User: A tryptophan sits on a strand in the middle of this target's site. What surrounds it, and what are we starting from?

Expert: Its neighbours include hydrophobic and acidic residues and a nearby helix. The target is a precorrin-2 dehydrogenase/sirohydrochlorin ferrochelatase family protein from Thiomicrorhabdus chilensis, possibly just one domain. Every structure here is computed, as is every verdict on whether binding rises, falls or holds; nothing is measured.

User: Here are the sequences.

Target: MEHLPILVNLKGKHCLVVGGGEEAANKADLLIRAGAILTVIAPHMSEAMRKHLSAGHIVWDIEQFSAEAMSHVPRPCFVVSVAENASINRAVARYCQQHHILVSLLGEREQSNFLFFNED

Starting minibinder, 68 residues: MDSFKGRDSKEYLPRIAKRIKNLTNLEIAAEALEIYEEALEEAKDLPEEYRSILRGIIDELKKRLASR

Predicted complex (target, then binder):
């Protein structure tokens, strides 16, 4: 199976990050630099993610991901899940499949629709 | 960032306030309050519109914690 490399301009596009840890903050940084309007769903945030909040680059949705939580979030074009809990990653993947949303799941290359450059 | 102004407080601030009112885990609410208070202090050089959003969220968190 081959991957198609692309360059994406996310200016004005809504994206979602699930997770608040250091790796979530790294993915958030990439999306912010690409111009995304970013929502982060997480019950806790690392120092790095808090920097994004302080700088005005994210909207923080204070809680664990659930399909119900998505009723209050504008439809994202991309979702990135870096949740450490496998059941959360599965819930995100199922939601994105049902709603035809492109998803990247950390550590789940086979279930991801896209990967970040230099991501193994 | 101009994008947060366009998307902005009219749409998602009320949504965040509603979620705060429904938070059942008050430890998460208390931690979030500390994070937002720090964020407001660090955002002193950002537009007043954003700072006003942060203050609104802080107020809702305080109300939620006071109602326990």
């Amino acid at each position: 199976m081959e991957h198609l490399p692309i360059l994406v301009n996310l200016k004005g596009k809504h994206c979602l990050v699930v997770g608040g840890g250091e790796e979530a903050a790294n993915k958030a940084d990439l999306l912010i630099r690409a111009g995304a309007i970013l929502t982060v769903i997480a019950p806790h945030m690392s120092e790095a993610m808090r920097k994004h909040l302080s700088a005005g680059h994210i909207v923080w949705d204070i809680e664990q991901f659930s399909a119900e939580a998505m009723s209050h979030v504008p439809r994202p074009c991309f979702v990135v899940s870096v949740a450490e809990n496998a059941s959360i990653n599965r819930a995100v993947a199922r939601y994105c499949q049902q709603h035809h949303i492109l998803v990247s799941l950390l550590g789940e290359r086979e279930q991801s629709n896209f990967l970040f450059f230099n991501e193994d | 960032m101009d994008s947060f102004k366009g998307r902005d407080s009219k749409e998602y601030l009320p949504r965040i306030a509603k979620r705060i009112k429904n938070l059942t885990n008050l430890e998460i609410a208390a931690e979030a309050l500390e994070i937002y208070e720090e964020a407001l202090e660090e955002a002193k050089d950002l537009p007043e519109e954003y700072r006003s959003i942060l203050r609104g969220i802080i107020d809702e968190l305080k109300k939620r914690l006071a109602s326990r």

Each design edits the binder's parent sequence, meaning the best so far. Judge A43S+S52A: does predicted binding drop?

Expert: No, it climbs sharply, and this becomes the parent sequence. Binder position 43 only grazes target Ser54 either way, and position 52 has no steady contact. Binder Ile16 and Ile28 gain packing on target Asp61 and Pro43, respectively, while binder Glu42 stops packing on Ser54. The edited residues' own contacts don't explain the gain.

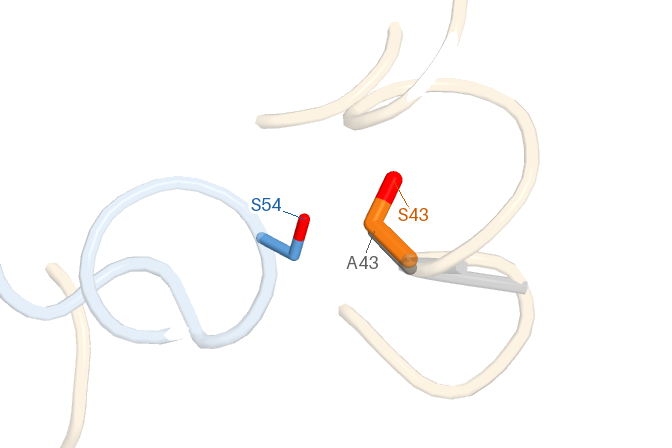
A43S beside target Ser54, with the old side chain gray, the new one orange and target residues blue. Dashes in these pictures mark polar contacts in a single prediction; only those that persist from model to model count as bonds in the text.

User: Is R19V+I35V+Y36R predicted to gain affinity?

Expert: No, it loses a great deal, and no reliable pose emerges. In the parent sequence, Arg19 forms salt bridges with target Asp61 and Glu63, while Ile35 and Tyr36 pack on target Trp60. Shrinking one tryptophan partner and charging the other may spoil that hydrophobic patch.

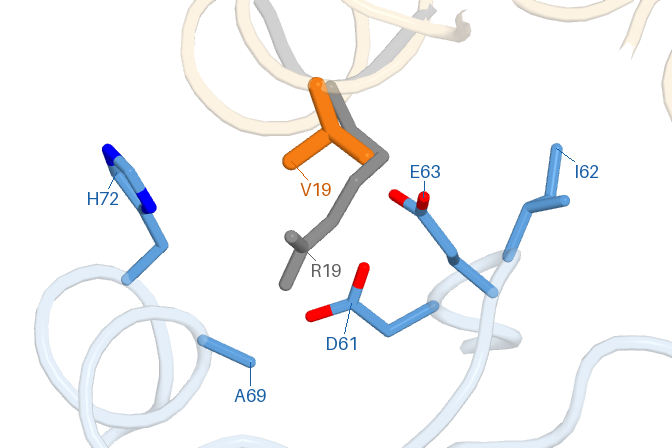
R19V overlaid on the earlier pose, near target Asp61, Ile62 and Glu63.

User: True or false: Y12K+K18R+A39S strengthens predicted binding.

Expert: False; it gets much weaker, with no trustworthy pose. Binder Tyr12 normally packs on target Val59 and hydrogen-bonds to the Trp60 backbone, which lysine probably cannot mimic. The other edits alter contacts with target His72, Leu53 and Ser54, so the blame is unresolved.

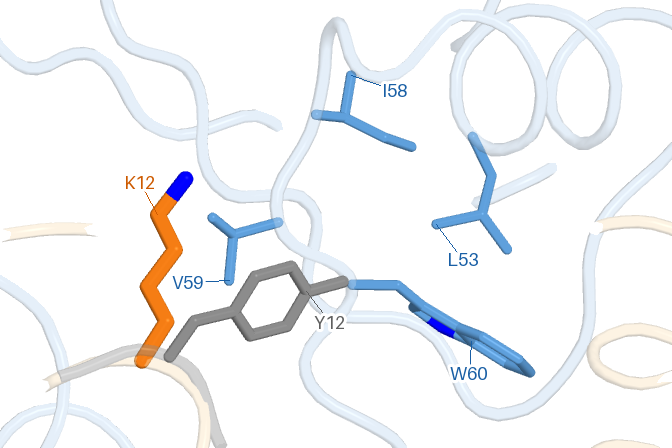
Y12K overlaid on the earlier pose, near target Val59 and Trp60.

User: Does modelled binding drop with M1S+I16S+L23M?

Expert: Yes, steeply, and the pose becomes uncertain. Binder Met1 has no steady contact, but Ile16 packs on target Asp61, and Leu23 on target Ile62 and Glu63. A small polar serine may leave too little bulk against this strand.

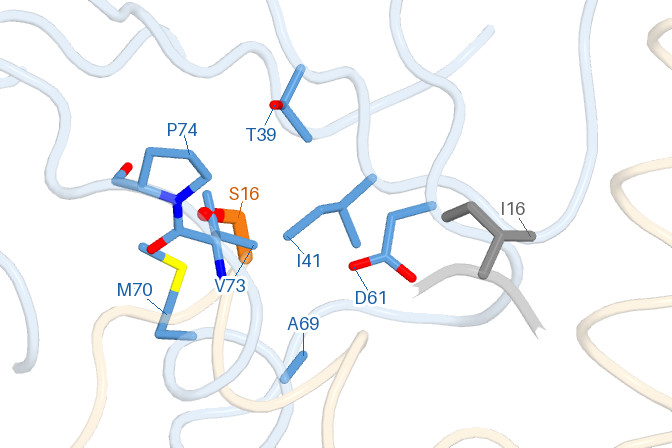
I16S overlaid on the earlier pose, near target Asp61, Val73 and Pro74.

User: Is F4W+R19I+I53M expected to raise affinity?

Expert: Yes, it improves, giving a new parent sequence. Binder Ile19 gives up arginine's salt bridges and instead packs along target Asp61, Ile62 and Glu63, while binder Arg15 takes over pairing with Asp61. That division of labour may help, though no edit is isolated. Binder position 4 still just brushes target Gly56, and position 53 has no steady contact.

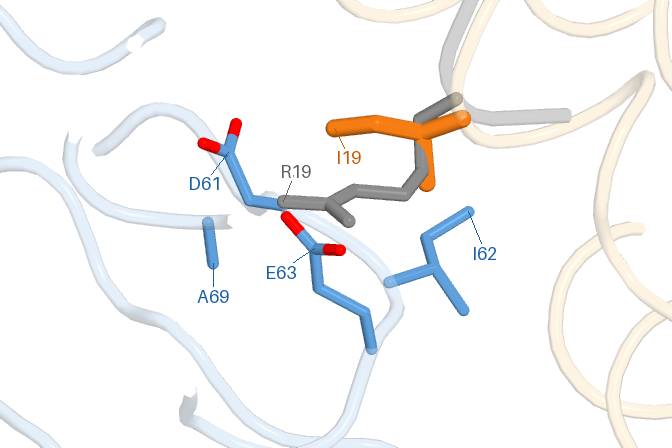
R19I beside target Asp61, Ile62 and Glu63.

User: True or false: I16L+E31Q+E42Q improves computed binding.

Expert: False; it weakens. Binder Ile16 now packs on target Ile62, whereas leucine only skims Trp60 and Asp61. The glutamines keep their hydrogen bonds to target His44 and Ser54, but binder Gln31 cannot keep the salt bridge to target Arg50. Either shape or charge could account for the loss.

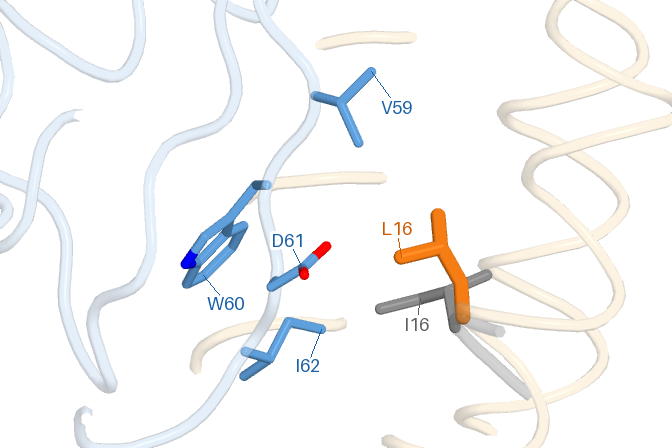
I16L near target Trp60, Asp61 and Ile62.

User: Judge Y12R+I19V: does predicted binding fall?

Expert: Yes, it falls. Binder Arg12 still packs on target Val59 and reaches Thr39, His72 and Pro74, but loses tyrosine's hydrogen bonds to the Trp60 backbone and Asp61. The shorter binder Val19 packs only on target Glu63, and binder Arg15 loses its salt bridge. The new contacts apparently don't repay a looser hold on the strand.

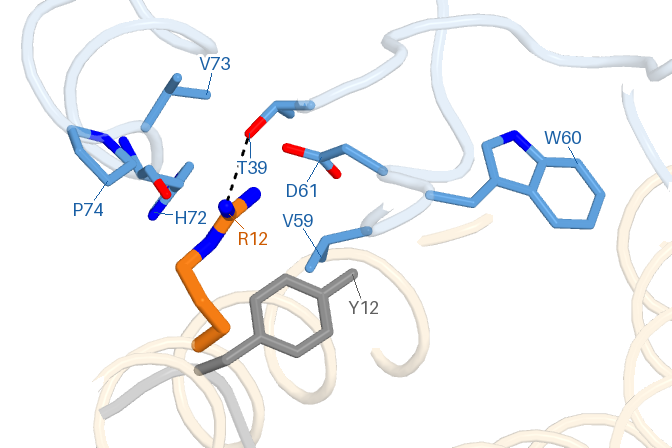
Y12R among target Thr39, Val59, Trp60, His72 and Pro74.

User: Is M1F+E31M a gain in predicted affinity?

Expert: No, it is a large loss. Binder position 1 goes from a faint touch on target His57 to no steady contact. Binder Met31 packs on target His44 but provides neither glutamate's hydrogen bond to it nor the Arg50 salt bridge. Losing those polar links is the likelier cause.

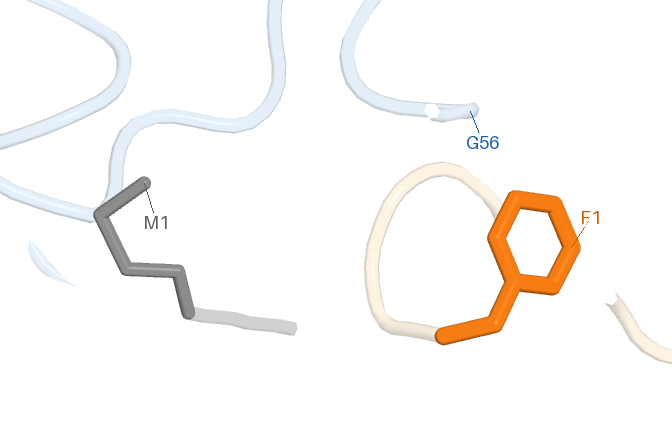
M1F near target Gly56, with the old binder overlaid on the new pose.

User: True or false: L46Q+L61N tightens modelled binding.

Expert: False; it is far weaker, with no dependable pose. Binder Leu46 ordinarily rests on target Ala55, and binder Leu61 hardly reaches target Ile62. Polar replacements could cost both a hydrophobic contact and some of the binder's own core packing.

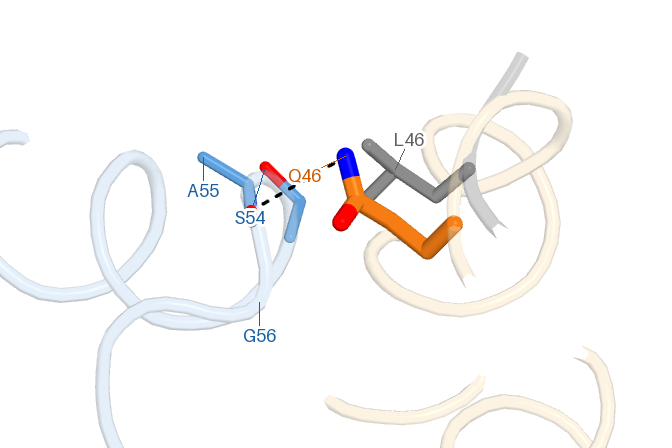
L46Q near target Ser54, Ala55 and Gly56.

User: Does expected binding drop with L23K+Y50Q?

Expert: Yes, heavily, and no convincing pose remains. Binder Leu23 only grazes target Ile62 in the parent sequence. Binder Tyr50 hydrogen-bonds to the backbone of target Leu53 and lies on Gly56. Glycine leaves backbone exposed for a flat ring to cover, and glutamine probably fits less well.

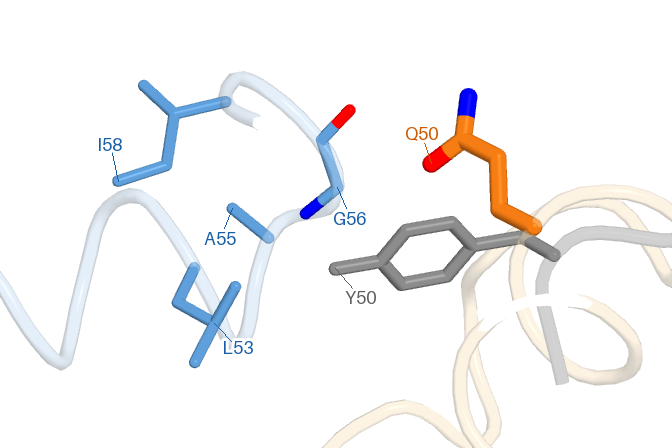
Y50Q overlaid on the earlier pose, near target Leu53 and Gly56.

User: Is W4Y+R15E+I19L predicted to increase affinity?

Expert: No, it reduces it. Binder Tyr4 and Leu19 keep their predecessors' contacts. Binder Glu15 still packs on target His72, but loses the hydrogen bond to its backbone and the salt bridge to Asp61. Reversing the charge near that aspartate is the most plausible culprit.

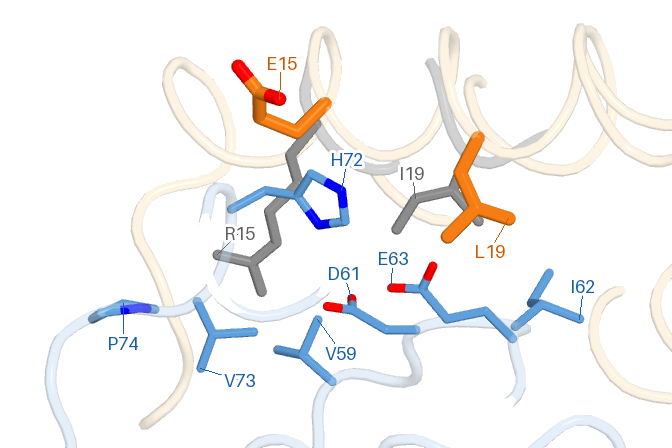
I19L and R15E near target Asp61, Ile62, Glu63 and His72.

User: True or false: Y12G+I16E+L61F strengthens computed binding.

Expert: False; it weakens greatly, leaving no credible pose. Glycine removes the binder ring that lies on target Val59, and glutamate puts an acid near target Asp61, where isoleucine packs on Ile62. Both look costly, and the bulkier binder Phe61 may contribute.

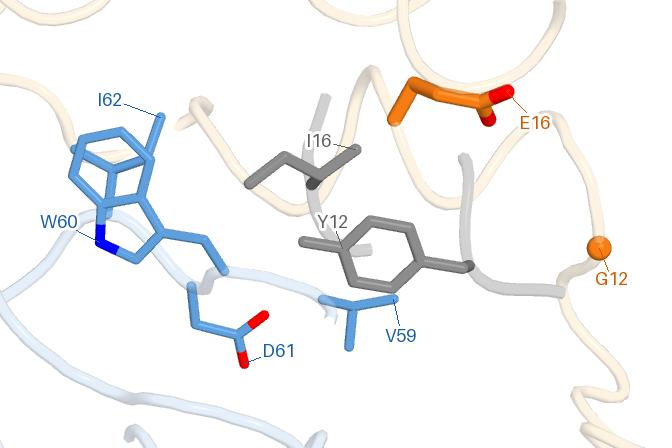
Y12G and I16E overlaid on the earlier pose, along target Val59 to Ile62.

User: Judge I35E+L46F+Y50F: does predicted binding decline?

Expert: Yes, markedly, and the binder shifts. Its Glu35 gains a salt bridge to target Arg50 but loses isoleucine's packing on Trp60. Binder Phe46 only brushes target Ala55 and Gly56, and Phe50 lacks the hydroxyl that bonds to the target's Leu53 backbone. An added ion pair seems poor compensation.

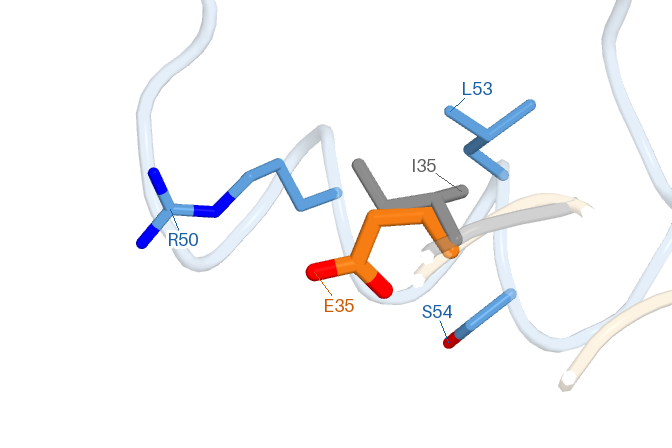
I35E near target Arg50 and Leu53, with the old binder overlaid on the new pose.

User: Is W4T+E31Y+L46F a gain in modelled affinity?

Expert: No, it falls a long way, and the pose is unreliable. Binder Trp4 has little contact to lose. Tyr31 removes the charge facing target Arg50, and Phe46 again replaces the leucine on target Ala55. Both positions are edited in earlier losses, so neither can be singled out.

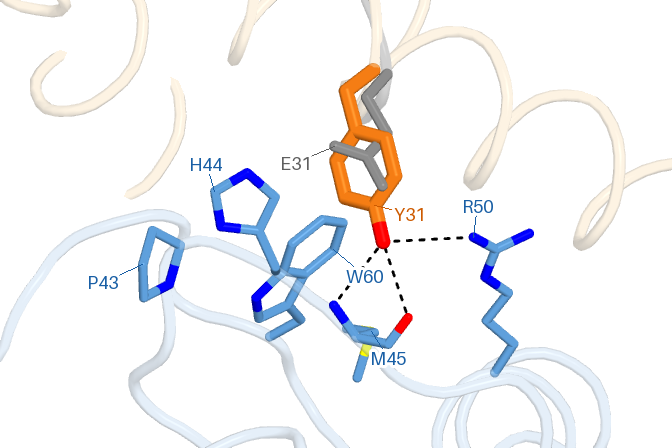
E31Y near target His44, Arg50 and Trp60.

User: True or false: G6A+A32L+E42K improves expected binding.

Expert: False; it gets far weaker, and the pose moves. Binder Ala32 fits against target Trp60 and Ile62, whereas leucine keeps only Trp60, perhaps wedging the partners apart. Binder Lys42 trades a hydrogen bond to target Ser54 for packing on Ala55, and position 6 loses its faint touch on target Ile37.

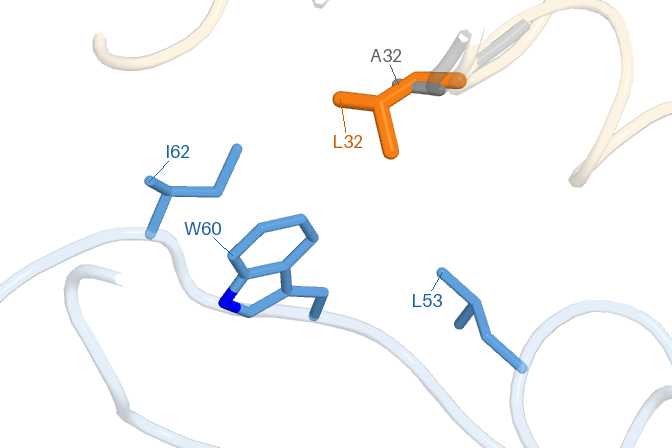
A32L near target Trp60 and Ile62, with the old binder overlaid on the new pose.

User: Does computed binding drop with I16P+I28L+S43G?

Expert: Yes, severely, with a shifted pose. Binder Pro16 loses contact with target Ile62 and probably distorts the first helix, whose Tyr12 and Arg15 lose polar links to the target. Binder Leu28 keeps target His44 but not Pro43, while Gly43 still only grazes target Ser54.

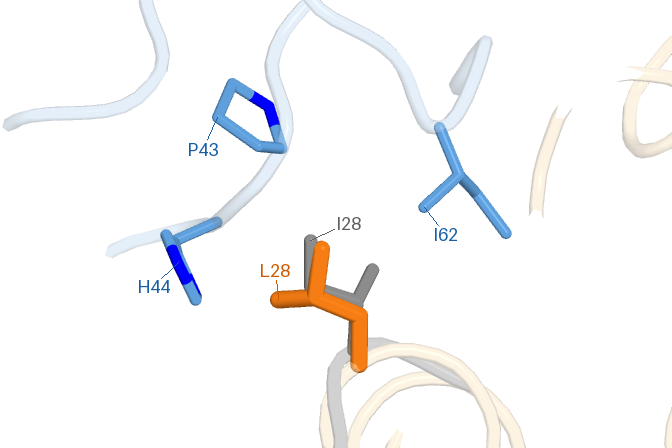
I28L near target Pro43 and His44.

User: Is R7I+G56E+R68Q predicted to gain affinity?

Expert: Yes, it improves, and this becomes the parent sequence. Binder Ile7 keeps packing on target Val59 but gives up arginine's contacts with Ile37 and Leu38. Binder positions 56 and 68 make no steady contact before or after. Replacing a glycine might steady the third helix, but the contacts don't explain the gain.

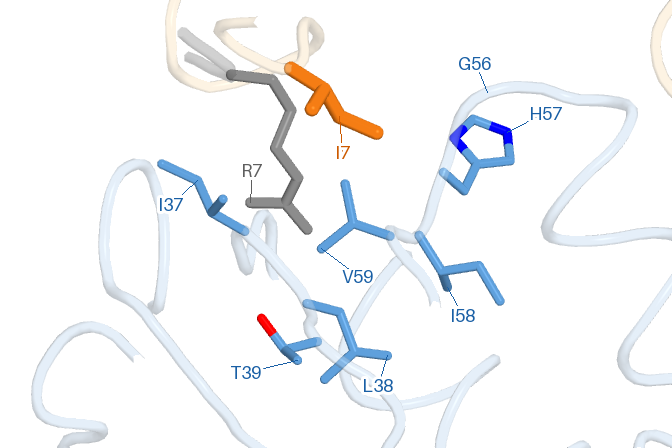
R7I near target Ile37, Leu38 and Val59.

User: True or false: Y12K+L23I+S43H strengthens predicted binding.

Expert: False; it is much weaker, and no pose can be trusted. Binder Leu23 and Ser43 touch the target only lightly, while Tyr12 holds target Val59 and the Trp60 backbone. Every design replacing this tyrosine fares worse, which suggests it matters, although other edits always accompany the change.

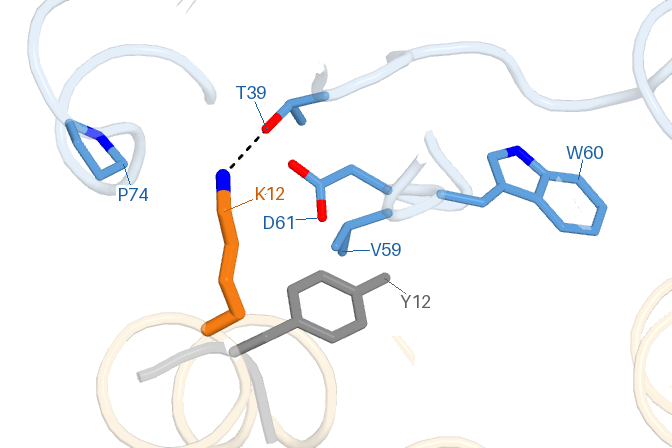
Y12K near target Val59, Trp60 and Asp61.

User: Which design is best overall, and what does this target want?

Expert: The best carries F4W+R7I+R19I+A43S+S52A+I53M+G56E+R68Q. Its predicted binding is far better than the start's, and its interface is confidently modelled.

Final sequence: MDSWKGIDSKEYLPRIAKIIKNLTNLEIAAEALEIYEEALEESKDLPEEYRAMLREIIDELKKRLASQ

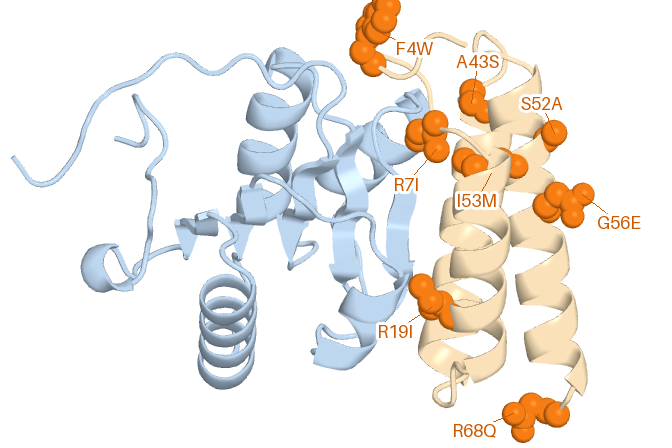
The final complex, with the target pale blue, the binder pale orange and side chains that differ from the start as orange spheres.

Because edits come in groups, the lessons are inferences. The predictions favor surrounding target Trp60 with a small binder Ala32, hydrophobic Ile35 and aromatic Tyr36. Along the same strand, they favor binder Ile7 and Tyr12 on target Val59, and Ile16, Ile19 and Ile20 on target Ile62.

Around that core, they favor a positive binder Arg15 facing target Asp61, a negative Glu31 between target His44 and Arg50, and Ile28 on target Pro43. At the target helix's end, binder Glu42 hydrogen-bonds to Ser54, Leu46 covers Ala55, and Tyr50 offers a ring to Gly56 and a hydroxyl to the Leu53 backbone.

The predictions argue against replacing the binder's interface tyrosines, enlarging Ala32, reversing the charge at 15 or removing it at 31, putting proline in the first helix, and making positions 16, 35 or 46 polar.